The target was a bacterial chemotaxis phosphatase CheX-like domain-containing protein, possibly represented by a single domain. Its binding site combined helical and loop surfaces, with hydrophobic side chains lying among charged ones.

Target sequence: MGNVKEILAESIFEVFERMFFIFLEPGGQAPVHDYEAAIRFDGPRRGTIRILFTRPVARLMVRNMLGLDNGAVTEQQVADCVKEAANMVSGNFLVHLDASKKFTMSLPEFSARPSPPQAGPGDALLFDFDCEAGKMRVVLEMQA

Starting 76-residue minibinder: MSRRRRRRRRWRRRRRFHRRFLPYARDALEDGDFDDAPAILADLVGDDPELAEDGWDFLYFAERQLKLLYRLLFRQ

Backbone model:
Amino acid sequence: MGNVKEILAESIFEVFERMFFIFLEPGGQAPVHDYEAAIRFDGPRRGTIRILFTRPVARLMVRNMLGLDNGAVTEQQVADCVKEAANMVSGNFLVHLDASKKFTMSLPEFSARPSPPQAGPGDALLFDFDCEAGKMRVVLEMQA
Amino acid sequence: MSRRRRRRRRWRRRRRFHRRFLPYARDALEDGDFDDAPAILADLVGDDPELAEDGWDFLYFAERQLKLLYRLLFRQ
């Protein structure tokens, strides 16, 4: 689980820095999140990756991609960005987790009213991040 | 130099490059010239060895960025 944690953290940093130009740092606090994108995967292991965003982070993703300093951001644009983030984080994570590449991934599911992440025992990892715009959380649930 | 400082320097460089590239990408996408945008991006990165050397899979990110940009601009 420690190796899994490092792999996932690196995948998160790579995608957000290189695709969305957001510099994340480890953070605490579990605020209310406004958006969620989730992907299920199956293969050598089965699980889900959920990425949860405060509204300012999701809107920053859109603005960075479009090169906007100000301007209207639509909910559809938010959904497109957060779903793509889930795709890329999950894909990067799974490739580095198992070089065999025998995983399958669902399409990303978007929600504008995410449930708070549950603190279950089992094989769940939870990451909180800060950036200048707000907070983000990633939840990995994976069967042994 | 610390790992965090190196990450931040790379992050700033990539953000700056994206802002320079974006007008060219927008023009190509608006004109329907999807085939030109990846080539233009590859040429611009090829002139910046620091971007090319970072173990970053340039073509992978470029292709996904262009597809996402298309959705954001044209609401598909």

All structures and binding outcomes below came from computational prediction, not experiment. The binder engaged the site mainly through helices 1 and 4. Each mutant was made from, and compared with, the best design so far, initially the starting sequence.

Introducing R26V+L69F+L73H into the binder greatly decreased its predicted affinity. V26 could not maintain the arginine's hydrogen bond to the backbone of target L66, and H73 only grazed that leucine. F69 moved from target M65 to L66. The three effects could not be separated.

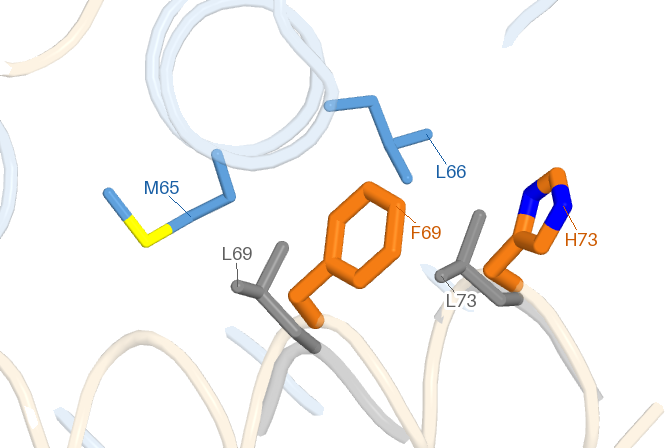
L69F and L73H beside target M65 and L66, with old side chains gray, new ones orange and target residues blue. The close-ups each come from a single predicted structure, whose polar contacts are dashed; the text goes by what most predictions agree on, which may be fewer bonds.

The sequence containing L22I+F61M+L72F was predicted to bind more loosely. I22 still met target L66, but M61 lost target M88. F72 reached target V62 while giving up a backbone hydrogen bond to target Q77, so extra reach did not ensure a better fit.

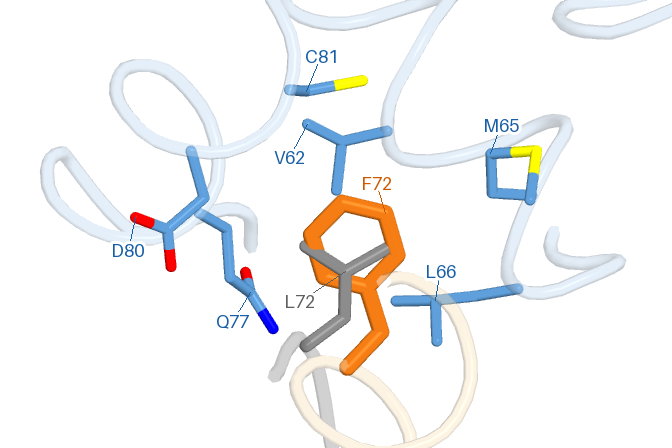
L72F with target V62, M65, L66, Q77, D80 and C81.

The R26H+R64W+L69V variant was modelled as a far worse binder. H26 lost the hydrogen bond to target L66, while uncharged W64 lost the salt bridge to target E84 and contact with M88. V69 remained against target M65, making the lost polar interactions plausible causes.

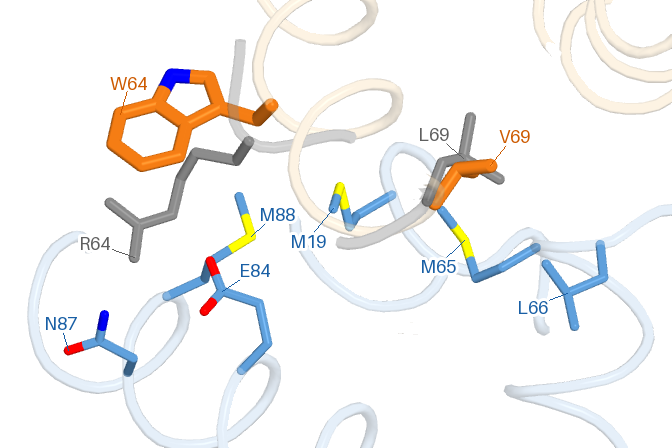
R64W and L69V near target M19, M65, L66, E84 and M88.

For L68K, predicted binding deteriorated sharply. The helix 4 leucine had nestled among target M19, F20, M65, D80, C81 and E84. In a shifted pose, lysine retained only target E84, forming a salt bridge that apparently could not repay the lost hydrophobic packing.

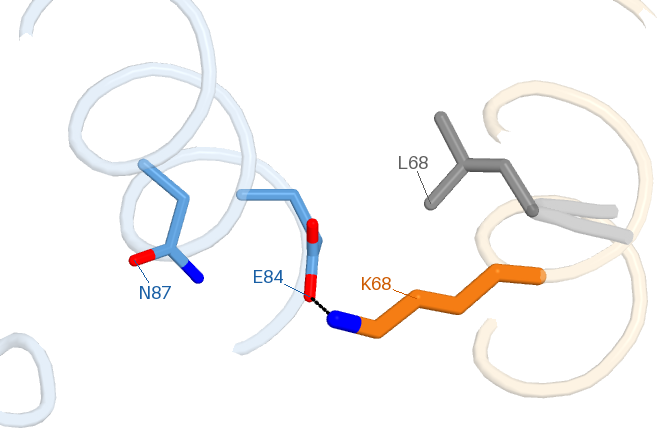
L68K near target E84 and N87, with the old binder overlaid on the new pose.

Q65N was predicted to be on par with the best design so far and was not retained. The shorter amide stayed against target M19 and M65 but lost its hydrogen bond to the backbone of target R18, which therefore seemed dispensable.

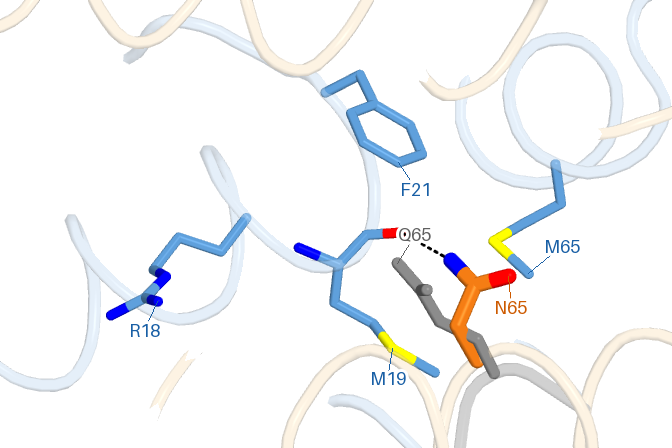
Q65N among target R18, M19, F21 and M65.

When R4Y+W11H+R19P was applied, expected binding fell steeply. Salt bridges from binder R4 and R19 to target E25 and D69, respectively, disappeared, as did W11's contacts with target E17, F21 and F23. The pose shifted, and proline may also have strained helix 1.

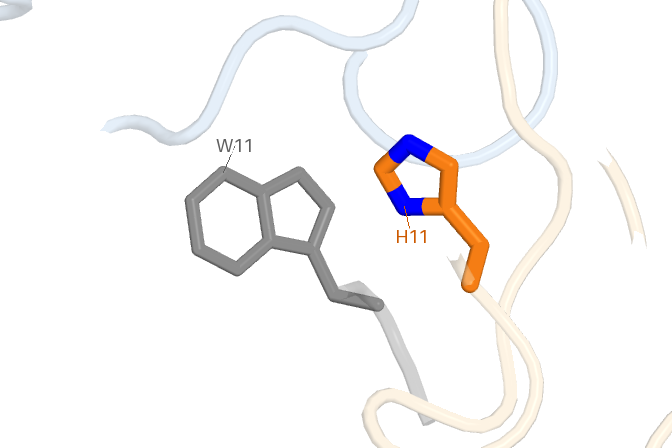
W11H, with the old binder overlaid on the new pose and no target residue near enough to draw.

Introducing L72K decreased predicted affinity. Leucine had rested against target M65, L66, Q77 and C81, whereas lysine touched only target D80 in an altered pose. The charged side chain was probably ill suited to this largely nonpolar patch.

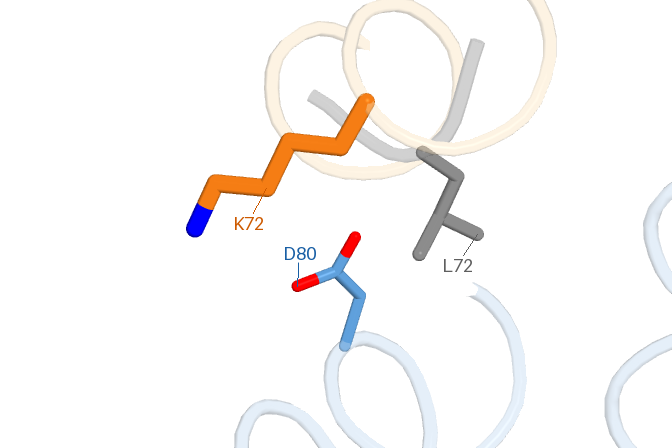
L72K beside target D80, with the old binder overlaid on the new pose.

The sequence containing W11M+F61A+L72Q bound more loosely in the prediction, and its pose moved. M11 kept the tryptophan's neighbors and added target I22, but lost the hydrogen bond to the backbone of target F21. Small A61 relinquished target M19 and M88, and polar Q72 met only target D80.

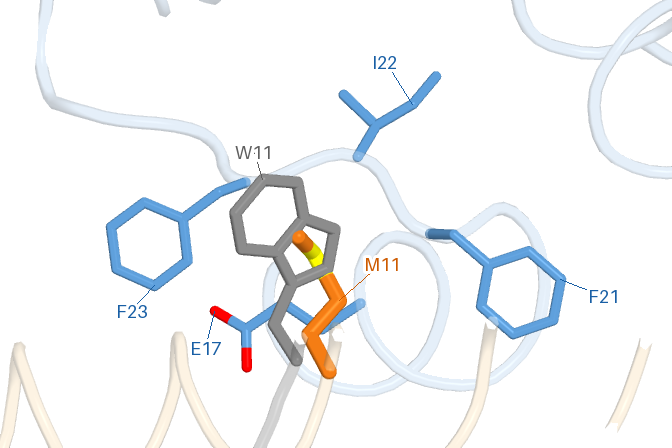
W11M with target E17, F21, I22 and F23.

The R19V+F61Q+L72M variant was predicted to bind far worse. V19 lost the salt bridge to target D69. Q61 hydrogen-bonded to the backbone of target R18 but left M19 and M88. M72 extended to target V62 and D80 while losing its backbone hydrogen bond to Q77.

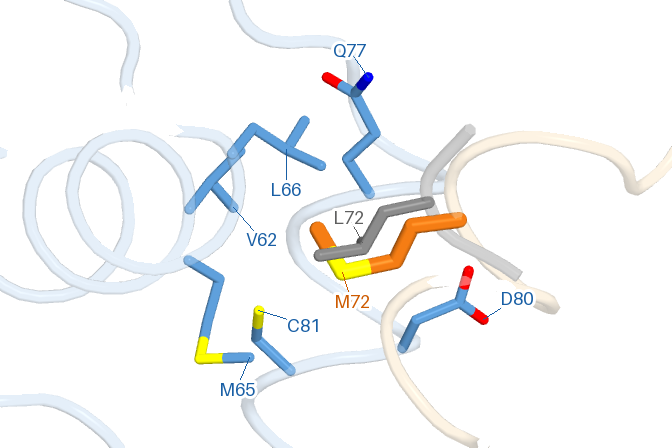
L72M with target V62, M65, L66, Q77, D80 and C81.

With R7E+L22W+R26L, computed binding deteriorated severely, and no reliable pose emerged. Binder R7 had paired with target E17, so glutamate might have been repelled. Bulky W22 might have crowded target L66, to whose backbone L26 could offer no side-chain hydrogen bond.

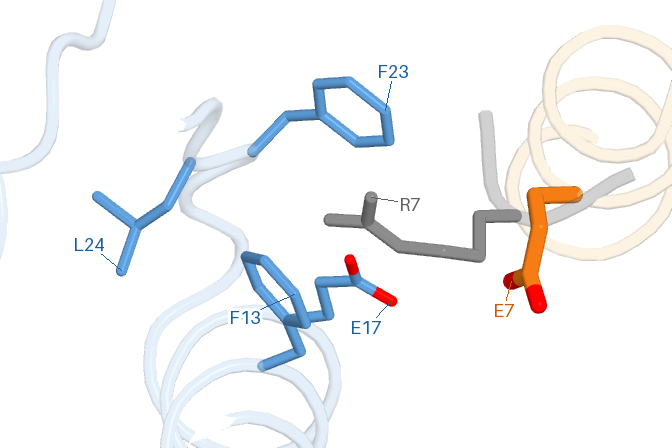
R7E overlaid on the earlier design's pose, near target F13, E17, F23 and L24.

R14Y was predicted to bind more tightly and became the best design so far. The helix 1 arginine had lain against target R18 and F21. Tyrosine kept both contacts without the positive charge, probably relieving repulsion from target R18. Binder H18 also gained packing against target M65.

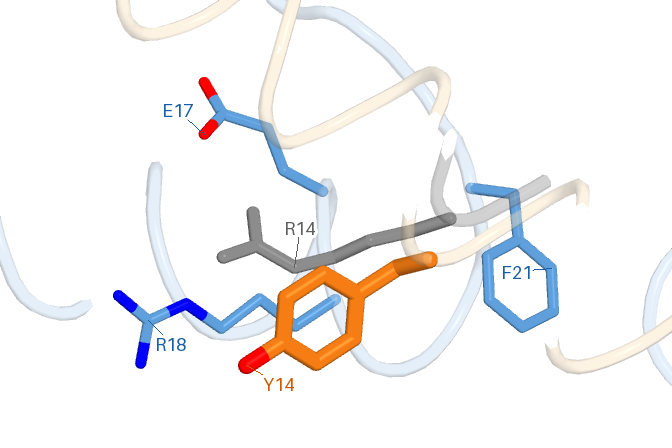
R14Y beside target E17, R18 and F21.

Applying L69D to this design lowered expected binding drastically, leaving the pose uncertain. Leucine had contacted target M65, and burying a carboxylate against that nonpolar side chain was probably costly.

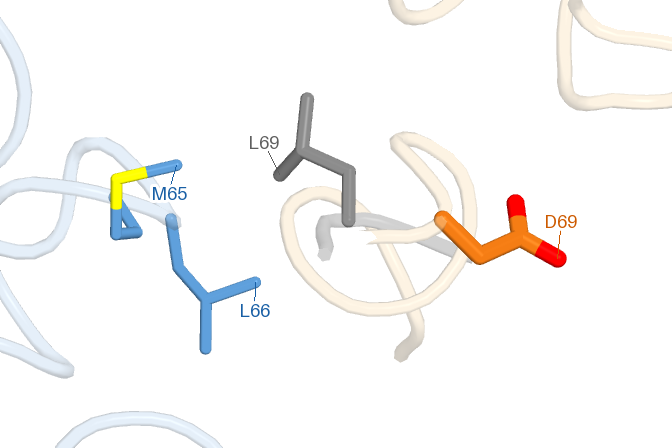
L69D overlaid on the earlier design's pose, near target M65 and L66.

Introducing Y24Q+R26G+K67E reduced predicted affinity. Binder positions 24 and 67 had no stable target contact before or after. Glycine removed the hydrogen bond to target L66, and binder L22 also left that residue. R26G was thus a plausible, though unisolated, cause.

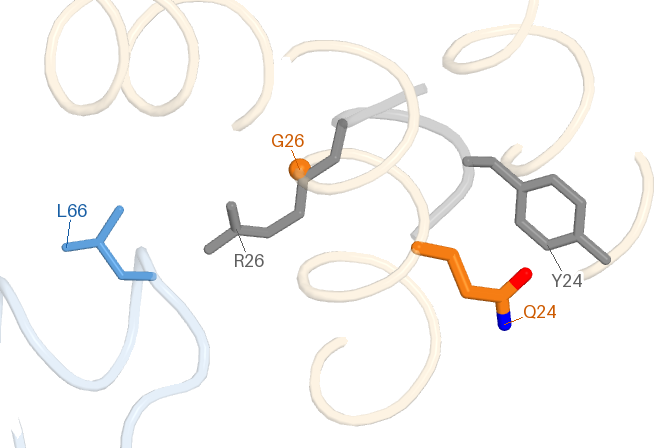
R26G and Y24Q, with target L66.

The sequence containing R7Y was computed to bind much more loosely. Arginine had lain across target F13 and F23, bridged to E17 and hydrogen-bonded to the L24 backbone. Tyrosine instead met target F21, I22 and F23. Binder R3 took over the polar interactions, but abandoned target E10 and apparently could not compensate.

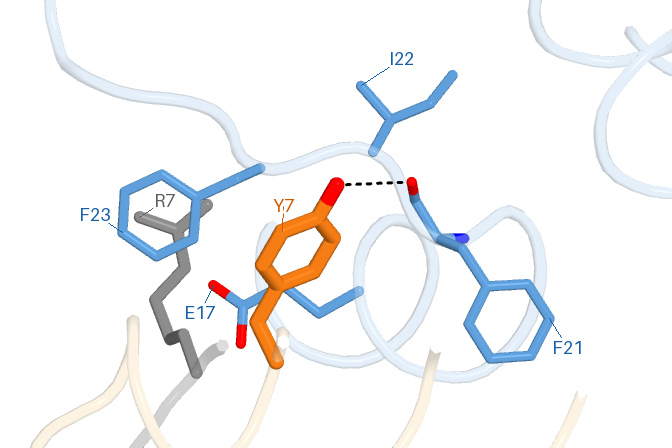
R7Y near target E17, F21, I22 and F23, with the old binder overlaid on the new pose.

The D57S+Q65Y+L72K variant probably bound far worse, according to the prediction. S57 replaced a salt bridge to target R18 with a hydrogen bond. Y65 gained target F21 but lost its hydrogen bond to the target R18 backbone. K72 paired with target D80 while leaving M65, Q77 and C81, again trading packing for charge.

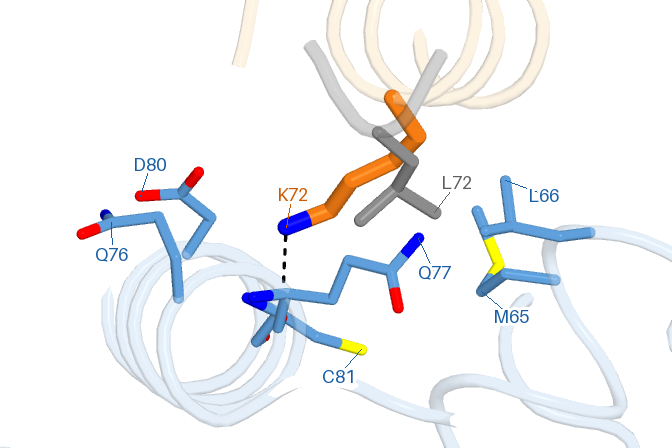
L72K with target M65, L66, Q77, D80 and C81.

For E53D, predicted binding held steady, and the substitution was not kept. Neither acid at this helix 3 position made lasting contact with the target, consistent with the neutral outcome.

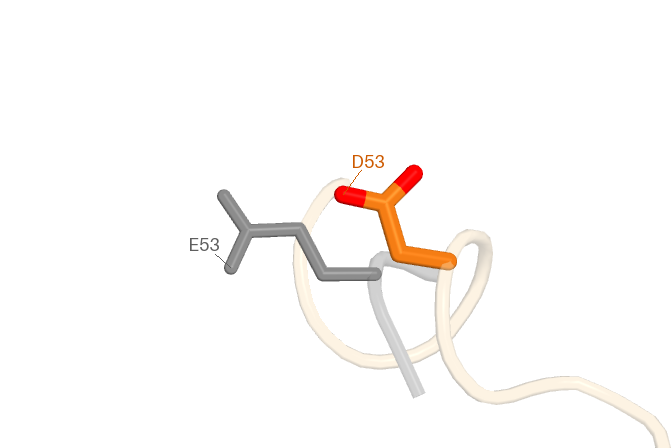
E53D, with no target residue near enough to draw.

R8I+L69F+R75W was modelled as comparable to the best design so far and was set aside. I8 preserved contact with target F23, F69 exchanged target M65 for L66, and W75 lost a glancing contact with target Q76. Phenylalanine at binder position 69 was therefore tolerable in this combination.

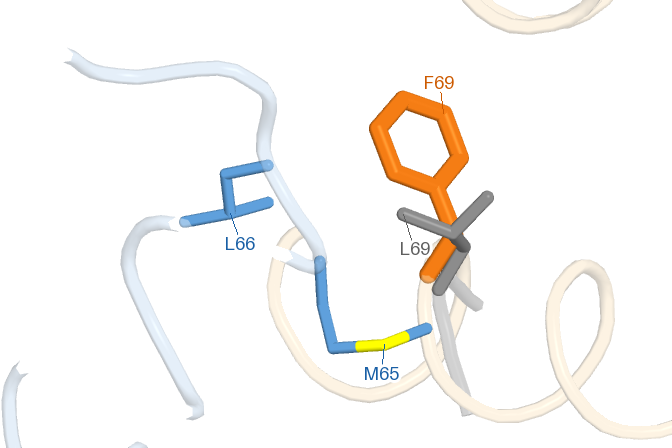
L69F near target M65 and L66.

When R15K+D54E+L69I was applied, expected binding rose, and all three substitutions were retained. K15 still met target F21, I69 still met target M65, and binder position 54 remained without stable contact. Binder F61 gained target E14, but these small differences did not clearly explain the improvement.

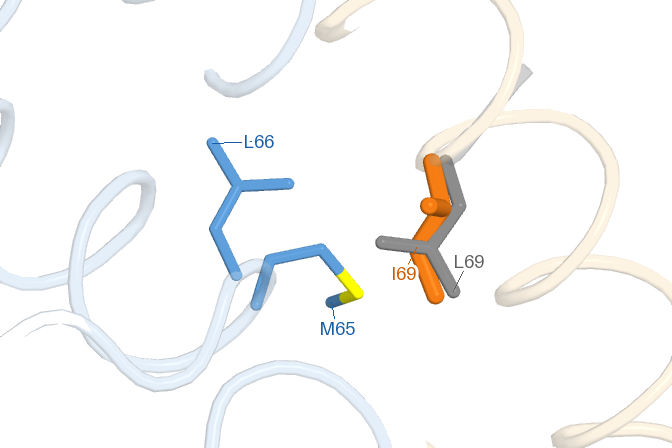
L69I near target M65 and L66.

The best design overall carried R14Y+R15K+D54E+L69I. It had a confidently modelled interface and was predicted to bind more tightly than the starting design.

Final sequence: MSRRRRRRRRWRRYKRFHRRFLPYARDALEDGDFDDAPAILADLVGDDPELAEEGWDFLYFAERQLKLIYRLLFRQ

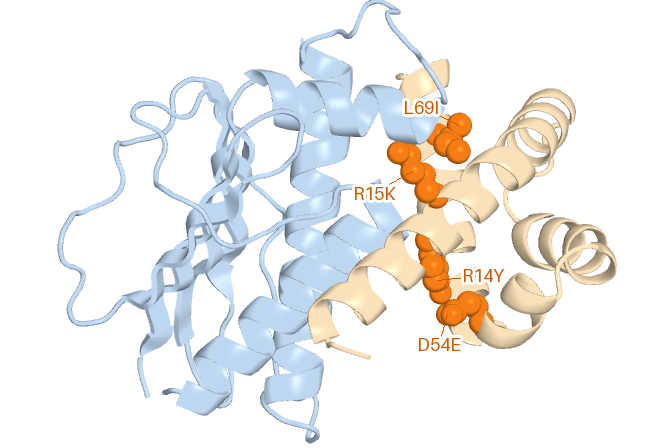
The final complex, with the target pale blue, the binder pale orange and side chains differing from the start as orange spheres.

Overall, the predictions favored hydrophobic side chains on binder helix 4 facing the target's methionine-rich surface: leucine at 68 and 72, and a nonpolar residue at 69, isoleucine in the best design. Single charged substitutions at each position weakened predicted binding, even when a salt bridge formed. On helix 1, they favored R7 against target E17 and the adjoining loop, and tyrosine in place of arginine at 14, beside target R18 and F21.

Evidence from combined substitutions, and hence less certain, supported keeping binder W11 against target F21 and F23, R26 at the backbone of target L66, F61 against target M19 and M88, and R64 paired with target E84. The predictions argued against burying charge in the hydrophobic patch, placing positive charge at binder position 14, or sacrificing these polar anchors for bulk.